# Fitting a nanobody to UPF0102 protein AAur_2443

The surface this nanobody covers on UPF0102 protein AAur_2443 combines a stretch of beta strand with the end of a helix and the loop that follows it. It offers backbone groups for hydrogen bonding, hydrophobic side chains and several charges.

Target sequence: MVVMRAKDLLGRSGEALAADFLENQGMRIVDRNWRCPDGEIDIVAIDGDTLVVAEVKTRKSLDYGHPFEAVDAAKLARLHRLSSSWCRQHQLNAPRRRIDVVSVIDNGVVEPQLEHLRGVC

Starting nanobody: DVQLVESGGGVVQPGGSLRLSCVASGYTVSLSNMGWYRQAPGKEREKVAHIAPNGKTYYADSAKGRFTISRDESKNTVYLQMNSLRPEDTAAYYCRALIASTLSLYWGQGTLVTVSS

Predicted structure:
Amino acid sequence: MVVMRAKDLLGRSGEALAADFLENQGMRIVDRNWRCPDGEIDIVAIDGDTLVVAEVKTRKSLDYGHPFEAVDAAKLARLHRLSSSWCRQHQLNAPRRRIDVVSVIDNGVVEPQLEHLRGVC
Amino acid sequence: DVQLVESGGGVVQPGGSLRLSCVASGYTVSLSNMGWYRQAPGKEREKVAHIAPNGKTYYADSAKGRFTISRDESKNTVYLQMNSLRPEDTAAYYCRALIASTLSLYWGQGTLVTVSS
């Protein structure tokens, strides 16, 4: 099934691509699509001694001069609360925490491109 | 050295049951969040269940009502009892330890479960 390997980059969801990208950066994926009554976390990962919550954004185009889209303050506060809820459910002590954003640019014509902003807060 | 060794996989017919075991060495299972994950051919690895150090459990929607995670501290072992098995449960099943104090993540080698008529 060698053809299946070519599709590892094409036809996969932006979140799956983001998870693969983060693993290639040396992070270890702990959870994906974790949900609780207050919301959901796209990716939970470990980067060394740091617990990372990664928000995945899928976009169809790379605008000229496009700044990396920031997560607004309300969303960041929510992600911090969700990070704490995740830690409580797993009974983890994670004194070092970080929120990352992975932007997946996929216009359906060329291979998807990924941008990673470490530590948006 | 932390090691996790799964066993108990096999071939069963739909509606059947299996109990998976994960024997841990190098640490005490009650000091970690222990989980079962699975990966079917061509699919992403997904969580099935976990048991936290205090004994509280979590189940993915696909597992609720059919699977039970449990822990036997005297044997340093975590179990996944799988009942009412369906063909879509066919996957490699992996035990995972997430040690809370160090954020250390360990995986077992996996055990194959095949549900087919």
């Amino acid at each position: 099934m060698v053809v299946m390997r070519a599709k590892d980059l094409l036809g996969r969801s932006g979140e799956a691509l983001a998870a693969d990208f983060l693993e290639n950066q040396g992070m270890r994926i702990v959870d994906r699509n974790w949900r609780c009554p207050d919301g959901e976390i796209d990716i939970v990962a470990i980067d060394g001694d740091t617990l990372v919550v990664a928000e995945v954004k899928t976009r169809k185009s790379l605008d000229y001069g496009h700044p990396f889209e920031a997560v607004d303050a309300a969303k960041l506060a929510r992600l911090h609360r969700l990070s704490s809820s995740w830690c409580r459910q797993h009974q983890l002590n994670a004194p070092r925490r970080r929120i990352d954003v992975v932007s997946v640019i996929d216009n359906g014509v060329v291979e998807p491109q990924l941008e990673h902003l470490r530590g948006v807060c | 050295d932390v090691q996790l060794v799964e066993s108990g996989g096999g071939v069963v017919q739909p509606g059947g049951s299996l109990r998976l075991s994960c024997v841990a060495s190098g640490y005490t299972v009650s000091l970690s969040n222990m989980g079962w994950y699975r990966q079917a051919p061509g699919k992403e690895r997904e969580k099935v269940a976990h048991i936290a150090p205090n004994g509280k459990t979590y189940y993915a929607d696909s597992a609720k009502g059919r699977f039970t995670i449990s822990r036997d501290e005297s044997k340093n072992t975590v179990y996944l009892q799988m009942n009412s098995l369906r063909p879509e449960d066919t996957a490699a099943y992996y035990c995972r330890a997430l040690i809370a104090s160090t954020l250390s993540l360990y995986w077992g080698q996996g055990t194959l479960v095949t549900v087919s008529s």

All structures and outcomes here come from computation rather than measurement. Residues are numbered sequentially along each chain, not by an antibody scheme.

At the start, the nanobody's CDR1 and CDR2 loops meet target Q89, H90 and Q91 at the helix end. CDR3 reaches target R28, V30, I46 and L92, while framework residues add salt bridges. Each mutant makes a few swaps in the parent, the best nanobody so far.

## V29I/N54G

Problem: What happens when CDR1 gains a methyl group and CDR2 loses a side chain?

Solution: V29I/N54G leaves predicted binding about the same, so the parent stays. Binder position 29 has no steady contact either way. G54 gives up asparagine's side-chain hydrogen bond and packing with target Q91 but keeps the backbone bond, and new hydrogen bonds appear to target H90 and R28. The asparagine side chain seems dispensable.

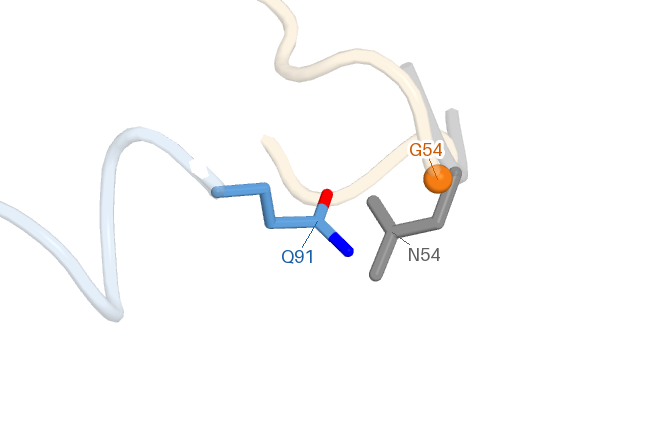
N54G beside target Q91, with the old side chain in gray, the new residue in orange and the target in blue. In every panel, a dashed line is a polar contact in that particular model; some don't hold up in repeat predictions, and the text doesn't count them.

## P53N/L98I/Y106W

Problem: Can a proline swap in CDR2 accompany two conservative changes in CDR3?

Solution: P53N/L98I/Y106W is predicted to weaken binding greatly. In the parent, P53 rests on target Q91, L98 lies against target W86 and L92, and Y106 grazes target R28. The mutant has no reliable bound structure, so its new contacts are unknown.

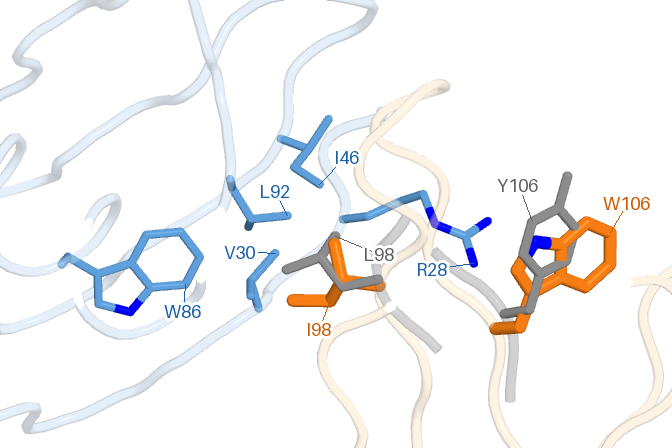
L98I and Y106W with target R28, V30, I46, W86 and L92.

## L31D/N33V/N54G

Problem: How does glycine at 54 fare alongside two CDR1 swaps?

Solution: L31D/N33V/N54G is predicted to strengthen binding and becomes the parent. Where N33 touched only target H90, V33 also reaches target L92, a natural partner for a hydrophobic side chain. Binder position 31 still has no steady contact. G54 keeps its backbone bond to target Q91, G55 adds another, and K56 meets target Q89, although A100 loses its packing against target L92. Valine is a plausible contributor, but its effect is not isolated.

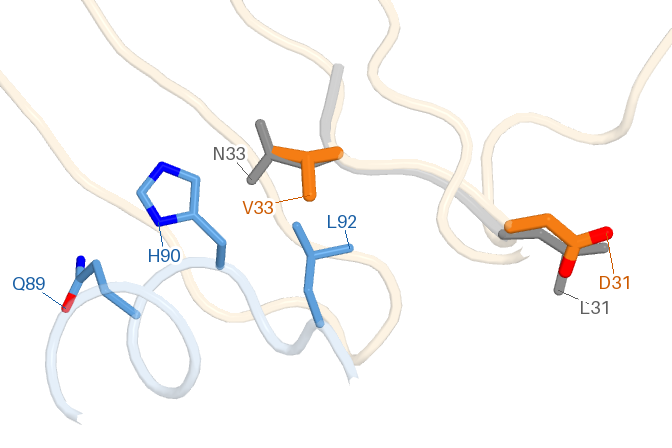
N33V and L31D with target Q89, H90 and L92.

## G54R/R96Y/L103I

Problem: What if CDR2 gains an arginine while CDR3 loses one and trades leucine for isoleucine?

Solution: With G54R/R96Y/L103I, the modelled interaction gets much weaker. The parent's G54 bonds to target Q91, R96 bonds to the backbone of target V30, and L103 leans on target I46. Tyrosine may be unable to reproduce arginine's bond, but there is no dependable placement to check.

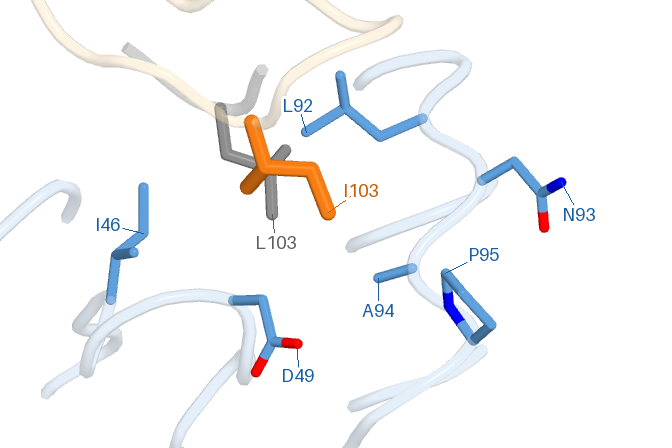
L103I with target I46, D49, L92, N93, A94 and P95.

## V33I/A52S/G54N

Problem: Do modestly larger side chains suit CDR1 and CDR2?

Solution: V33I/A52S/G54N is predicted to diminish binding sharply. The parent's V33 and A52 both contact target H90, with G54 bonded to target Q91 next door. Crowding is a possible cause, though the mutant's position is uncertain.

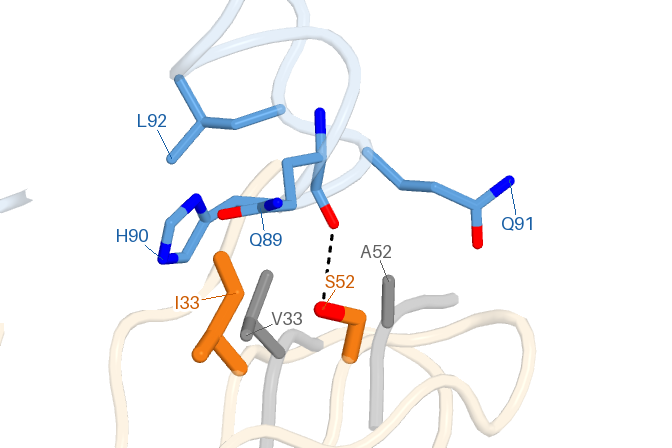
A52S and V33I with target Q89, H90, Q91 and L92.

## V33I/A52T/P53L

Problem: What about three branched side chains in the same region?

Solution: The predicted effect of V33I/A52T/P53L is strongly negative. The original residues fit against target H90, Q91 and L92, and their replacements yield no convincing complex. Added bulk could matter, as could losing proline's restraint on the loop.

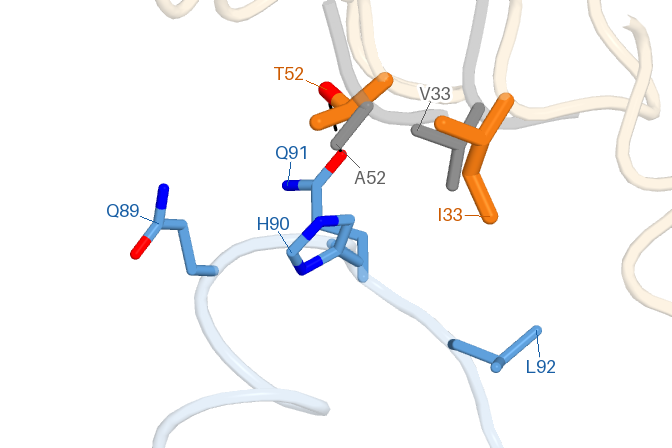
A52T and V33I beside target Q89, H90, Q91 and L92.

## G54S/K56W/S104D

Problem: How do serine and tryptophan in CDR2 combine with an acid in CDR3?

Solution: G54S/K56W/S104D is predicted to weaken binding severely. In the parent, G54 and K56 make backbone bonds to target Q91, K56 also lies along target Q89, and S104 has no steady partner. The swaps may disturb the CDR2 turn, but no trustworthy structure emerges to confirm it.

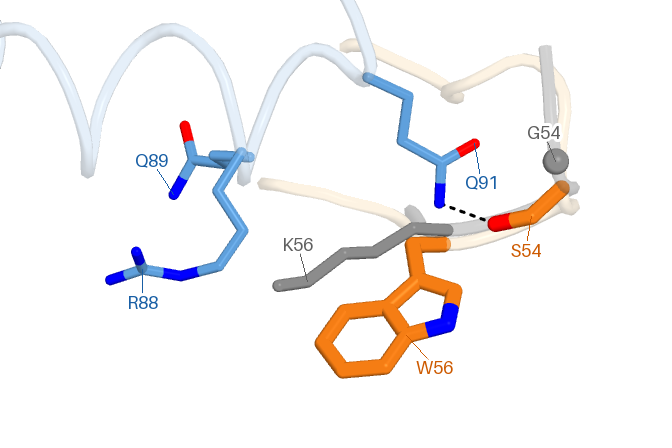
K56W and G54S with target R88, Q89 and Q91.

## G55P/Y58K

Problem: What do proline and lysine do in CDR2?

Solution: G55P/Y58K makes the modelled interaction far weaker. The parent's G55 has a backbone bond to target Q91, and Y58 touches target Q89. The new contacts are unresolved, but proline restricts the backbone and lacks an amide hydrogen, which could spoil this turn.

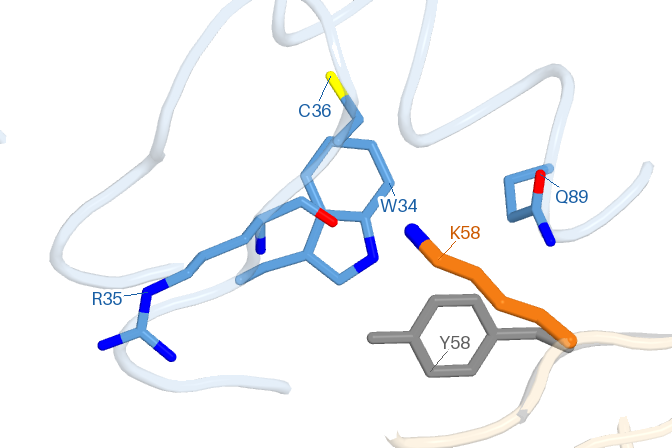
Y58K laid onto the parent's pose, with target W34, R35, C36 and Q89.

## Y58D/S104Q

Problem: How does aspartate at CDR2 position 58 pair with glutamine in CDR3?

Solution: Y58D/S104Q is predicted to boost binding, and both swaps carry forward. Y58 rested on target Q89, whereas D58 hydrogen-bonds to target W34 and contacts target H90. Framework D61 gains a salt bridge to target R35, and position 104, previously free, just brushes target R28.

Aspartate is a good acceptor for tryptophan's ring NH. The gains apparently outweigh its closeness to the like-charged target D31, along with the loss of K47's bond to target H90 and L98's contact with target L92.

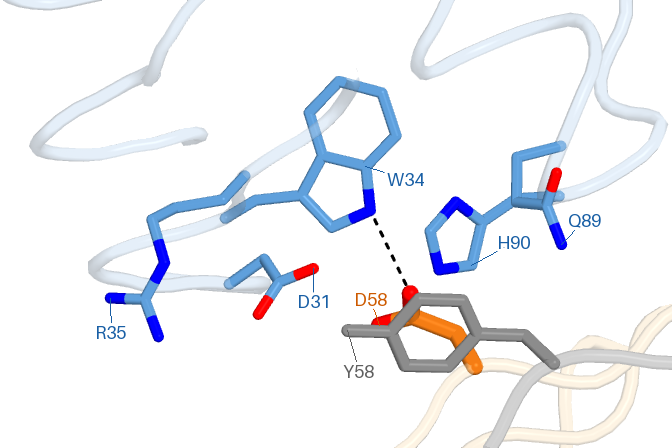
Y58D with target D31, W34, R35, Q89 and H90.

## V33Y/L103I/L105F

Problem: Do aromatic rings in CDR1 and CDR3 work with isoleucine at 103?

Solution: V33Y/L103I/L105F has a large negative predicted effect. The parent sets V33 against target H90 and L92, L103 against target I46, and L105 against target R28 and V30. Rings may be too bulky here, although the mutant cannot be placed with confidence.

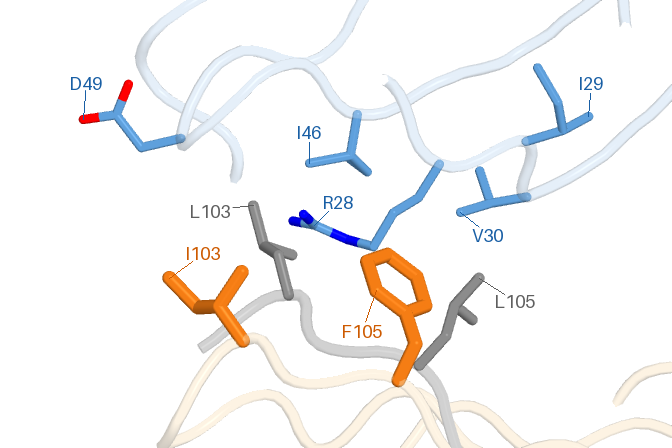
L103I and L105F laid onto the parent's pose, with target R28, I29, V30, I46 and D49.

## T57Y/A100G

Problem: What follows from enlarging a CDR2 residue and shrinking one in CDR3?

Solution: T57Y/A100G is predicted to weaken binding. T57's backbone bond to target Q89 disappears, Y57 finds no steady partner, and neighbouring D58 loses its bond to target W34. Position 100 stays marginal. L98 regains target L92, apparently too little to offset the lost bonds.

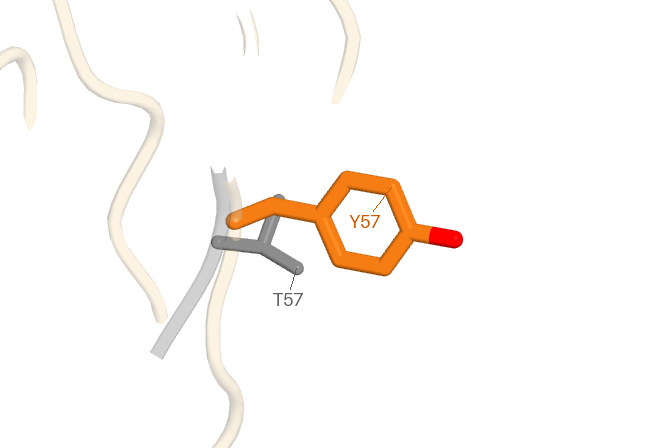
T57Y, with no target residue near enough to draw.

## G55E/L98Q/L105F

Problem: How does an acid in CDR2 fare when two CDR3 leucines also change?

Solution: G55E/L98Q/L105F is predicted to diminish binding greatly. Both parent leucines touch target V30, and G55 bonds to target Q91. Polar glutamine is probably a poor match for valine, but without a settled structure any of the swaps could be responsible.

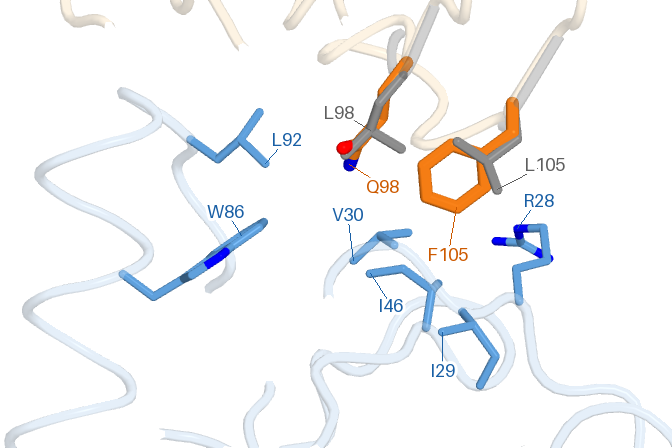
L105F and L98Q laid onto the parent's pose, with target R28, I29, V30, I46, W86 and L92.

## H50Y/L103I

Problem: Can tyrosine replace the CDR2 histidine while isoleucine enters CDR3?

Solution: The modelled interaction gets much weaker with H50Y/L103I. Y50 still touches target H90, but its hydrogen bond moves from there to target Q89. I103 keeps target I46 and adds target A94, yet lacks the backbone bond to target R28. Bonds from framework Y37 to target V30 and from G55 to target Q91 also vanish, suggesting that the nanobody shifts.

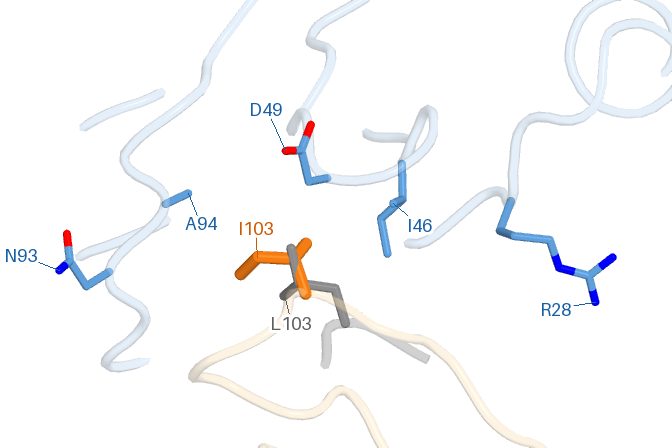
L103I with target R28, I46, D49, N93 and A94.

## R96P/L103Y

Problem: What do proline and tyrosine bring to CDR3?

Solution: R96P/L103Y is predicted to weaken binding drastically. The parent's R96 and L103 hydrogen-bond to the target strand at V30 and R28, respectively. No clear binding mode emerges, but proline has no donor to replace arginine's, a likely cost.

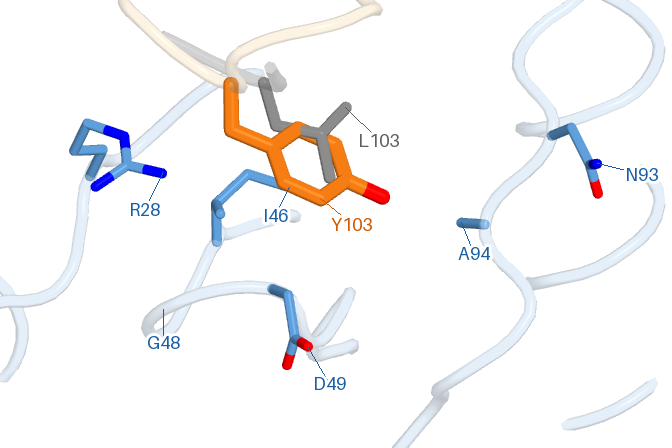
L103Y laid onto the parent's pose, with target R28, I46, G48, D49, N93 and A94.

## A52Y/G54Y

Problem: What if two small CDR2 residues become tyrosines?

Solution: The predicted effect of A52Y/G54Y is heavily negative. Y52 keeps target H90 and trades contact with target Q91 for a bond to target Q89. Y54 keeps its backbone bond to target Q91 and adds packing. However, V33 loses target L92, Y37 loses its bond to target V30, and K47 no longer nestles against target D31. The local gains seem to cost the wider fit.

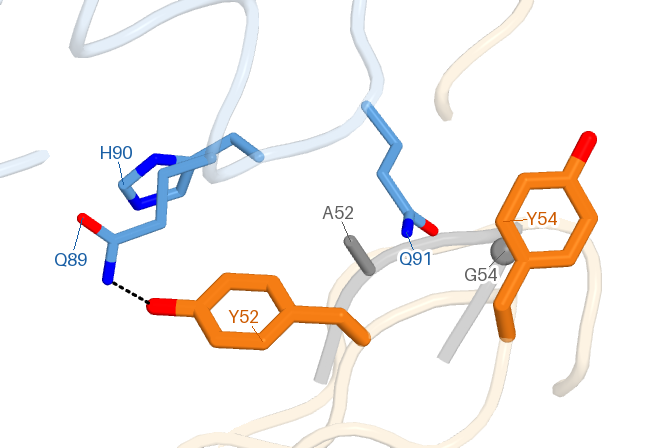
A52Y and G54Y with target Q89, H90 and Q91.

## V33T/G54N/T57A

Problem: How do small changes in polarity play out across CDR1 and CDR2?

Solution: V33T/G54N/T57A is predicted to diminish binding. Threonine, shaped like valine but more polar, keeps target H90 and loses target L92. Binder positions 54 and 57 lose their backbone bonds to target Q91 and Q89. K47 gains a bond to the backbone of target R32, but Y37 and H50 each lose a hydrogen bond.

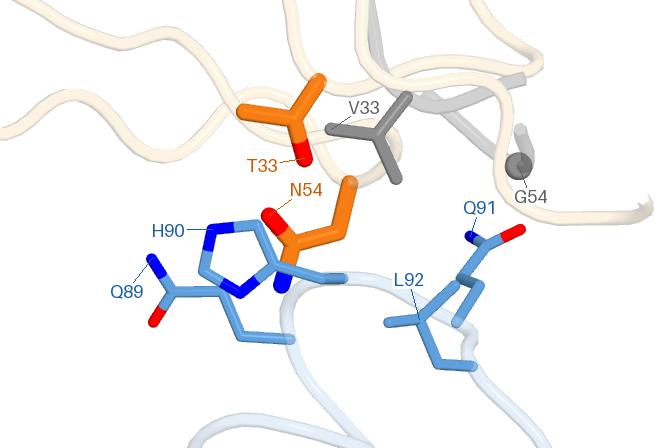
V33T and G54N with target Q89, H90, Q91 and L92.

## V33I/D58Y/Q104S

Problem: How does isoleucine at 33 fare with the starting residues back at 58 and 104?

Solution: V33I/D58Y/Q104S leaves the modelled interaction far weaker. I33 touches target W86 in place of L92. Y58 rests on target W34 but hydrogen-bonds to target Q89 instead, S104 stays peripheral, and Y37 loses its bond to target V30. All three mutants with I33 fare poorly, though always alongside other swaps.

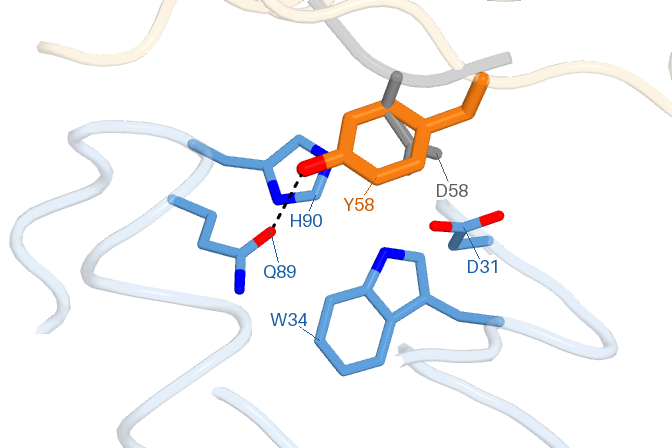
D58Y with target D31, W34, Q89 and H90.

## P53E/R96Y

Problem: What happens when CDR2 gains a negative charge and CDR3 loses a positive one?

Solution: P53E/R96Y is predicted to weaken binding steeply. The parent's P53 only skims target H90 and Q91, whereas R96 both touches and bonds to target V30. Like the other mutants lacking R96, this one finds no credible placement, hinting that the arginine matters.

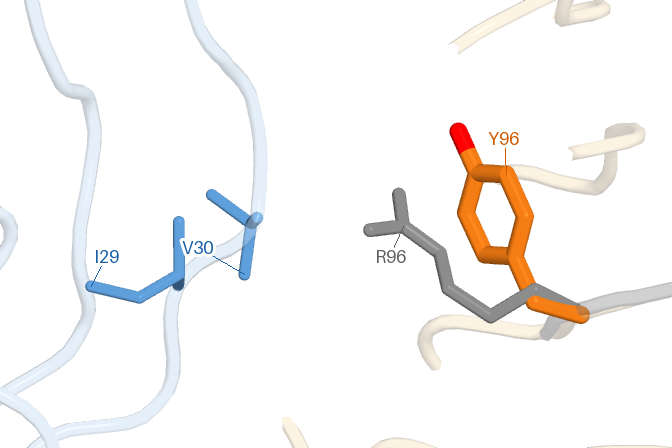
R96Y laid onto the parent's pose, with target I29 and V30.

## K56V/L103F

Problem: Do valine in CDR2 and phenylalanine in CDR3 suit this surface?

Solution: K56V/L103F has a strongly negative predicted effect. The parent's K56 stretches along target Q89 and Q91, and L103 meets target I46 and R28. Valine may be too short or phenylalanine too broad, but the mutant's geometry is too uncertain to tell.

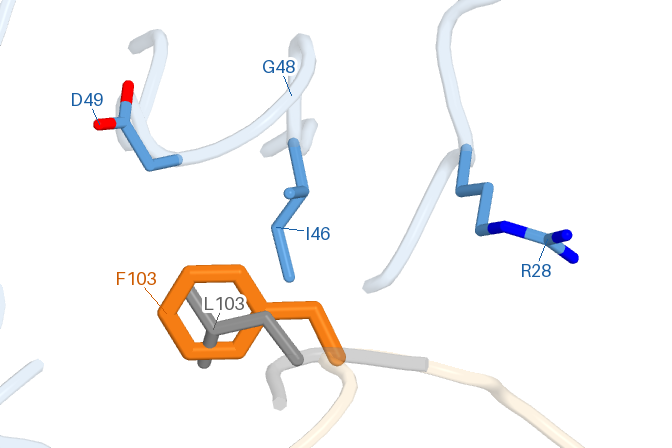
L103F with target R28, I46, G48 and D49.

## L31D/N33V/N54G/Y58D/S104Q

The best design carries these five swaps. It is predicted to bind far more strongly than the starting nanobody, and its interface is modelled with confidence.

Final nanobody: DVQLVESGGGVVQPGGSLRLSCVASGYTVSDSVMGWYRQAPGKEREKVAHIAPGGKTDYADSAKGRFTISRDESKNTVYLQMNSLRPEDTAAYYCRALIASTLQLYWGQGTLVTVSS

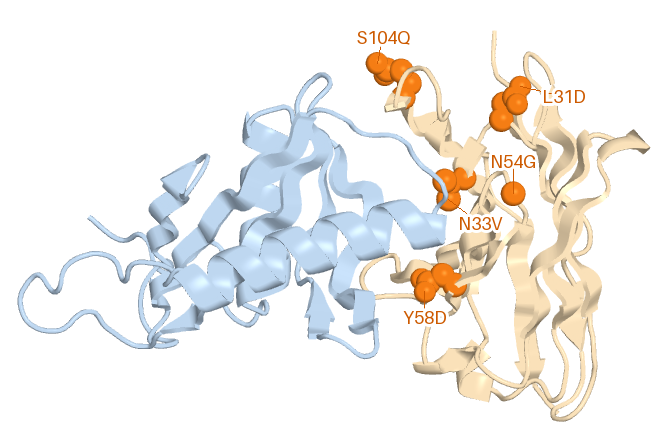
The final complex, with the target in pale blue, the binder in pale orange and side chains that differ from the start as orange spheres.

## What this target wants from a binder

At the target's helix end, the predictions favor compact side chains and backbone hydrogen bonds. Binder V33 supplies a small hydrophobic group against target H90 and L92, supported by small A52 and hydrogen-bonding H50. The backbones of binder G54, G55, K56 and T57 hold target Q91 and Q89.

Along the target's strands, they favor hydrogen-bond donors at binder Y37 and R96 for the backbone of target V30, and leucines at binder 98, 103 and 105 to cover target V30, I46 and R28. Binder D58 provides an acceptor for target W34, while binder E44, K47 and D61 pair with the opposite charges of target R32, D31 and R35.

The predictions disfavor mutants that add bulk at binder 33, 50 or 52, replace G55 or K56, remove R96 or exchange those leucines. Because the swaps come in groups, these single-position preferences remain inferences. Overall, the favored designs keep both the strand and the helix end engaged, rather than gaining contacts in one spot while losing hydrogen bonds elsewhere.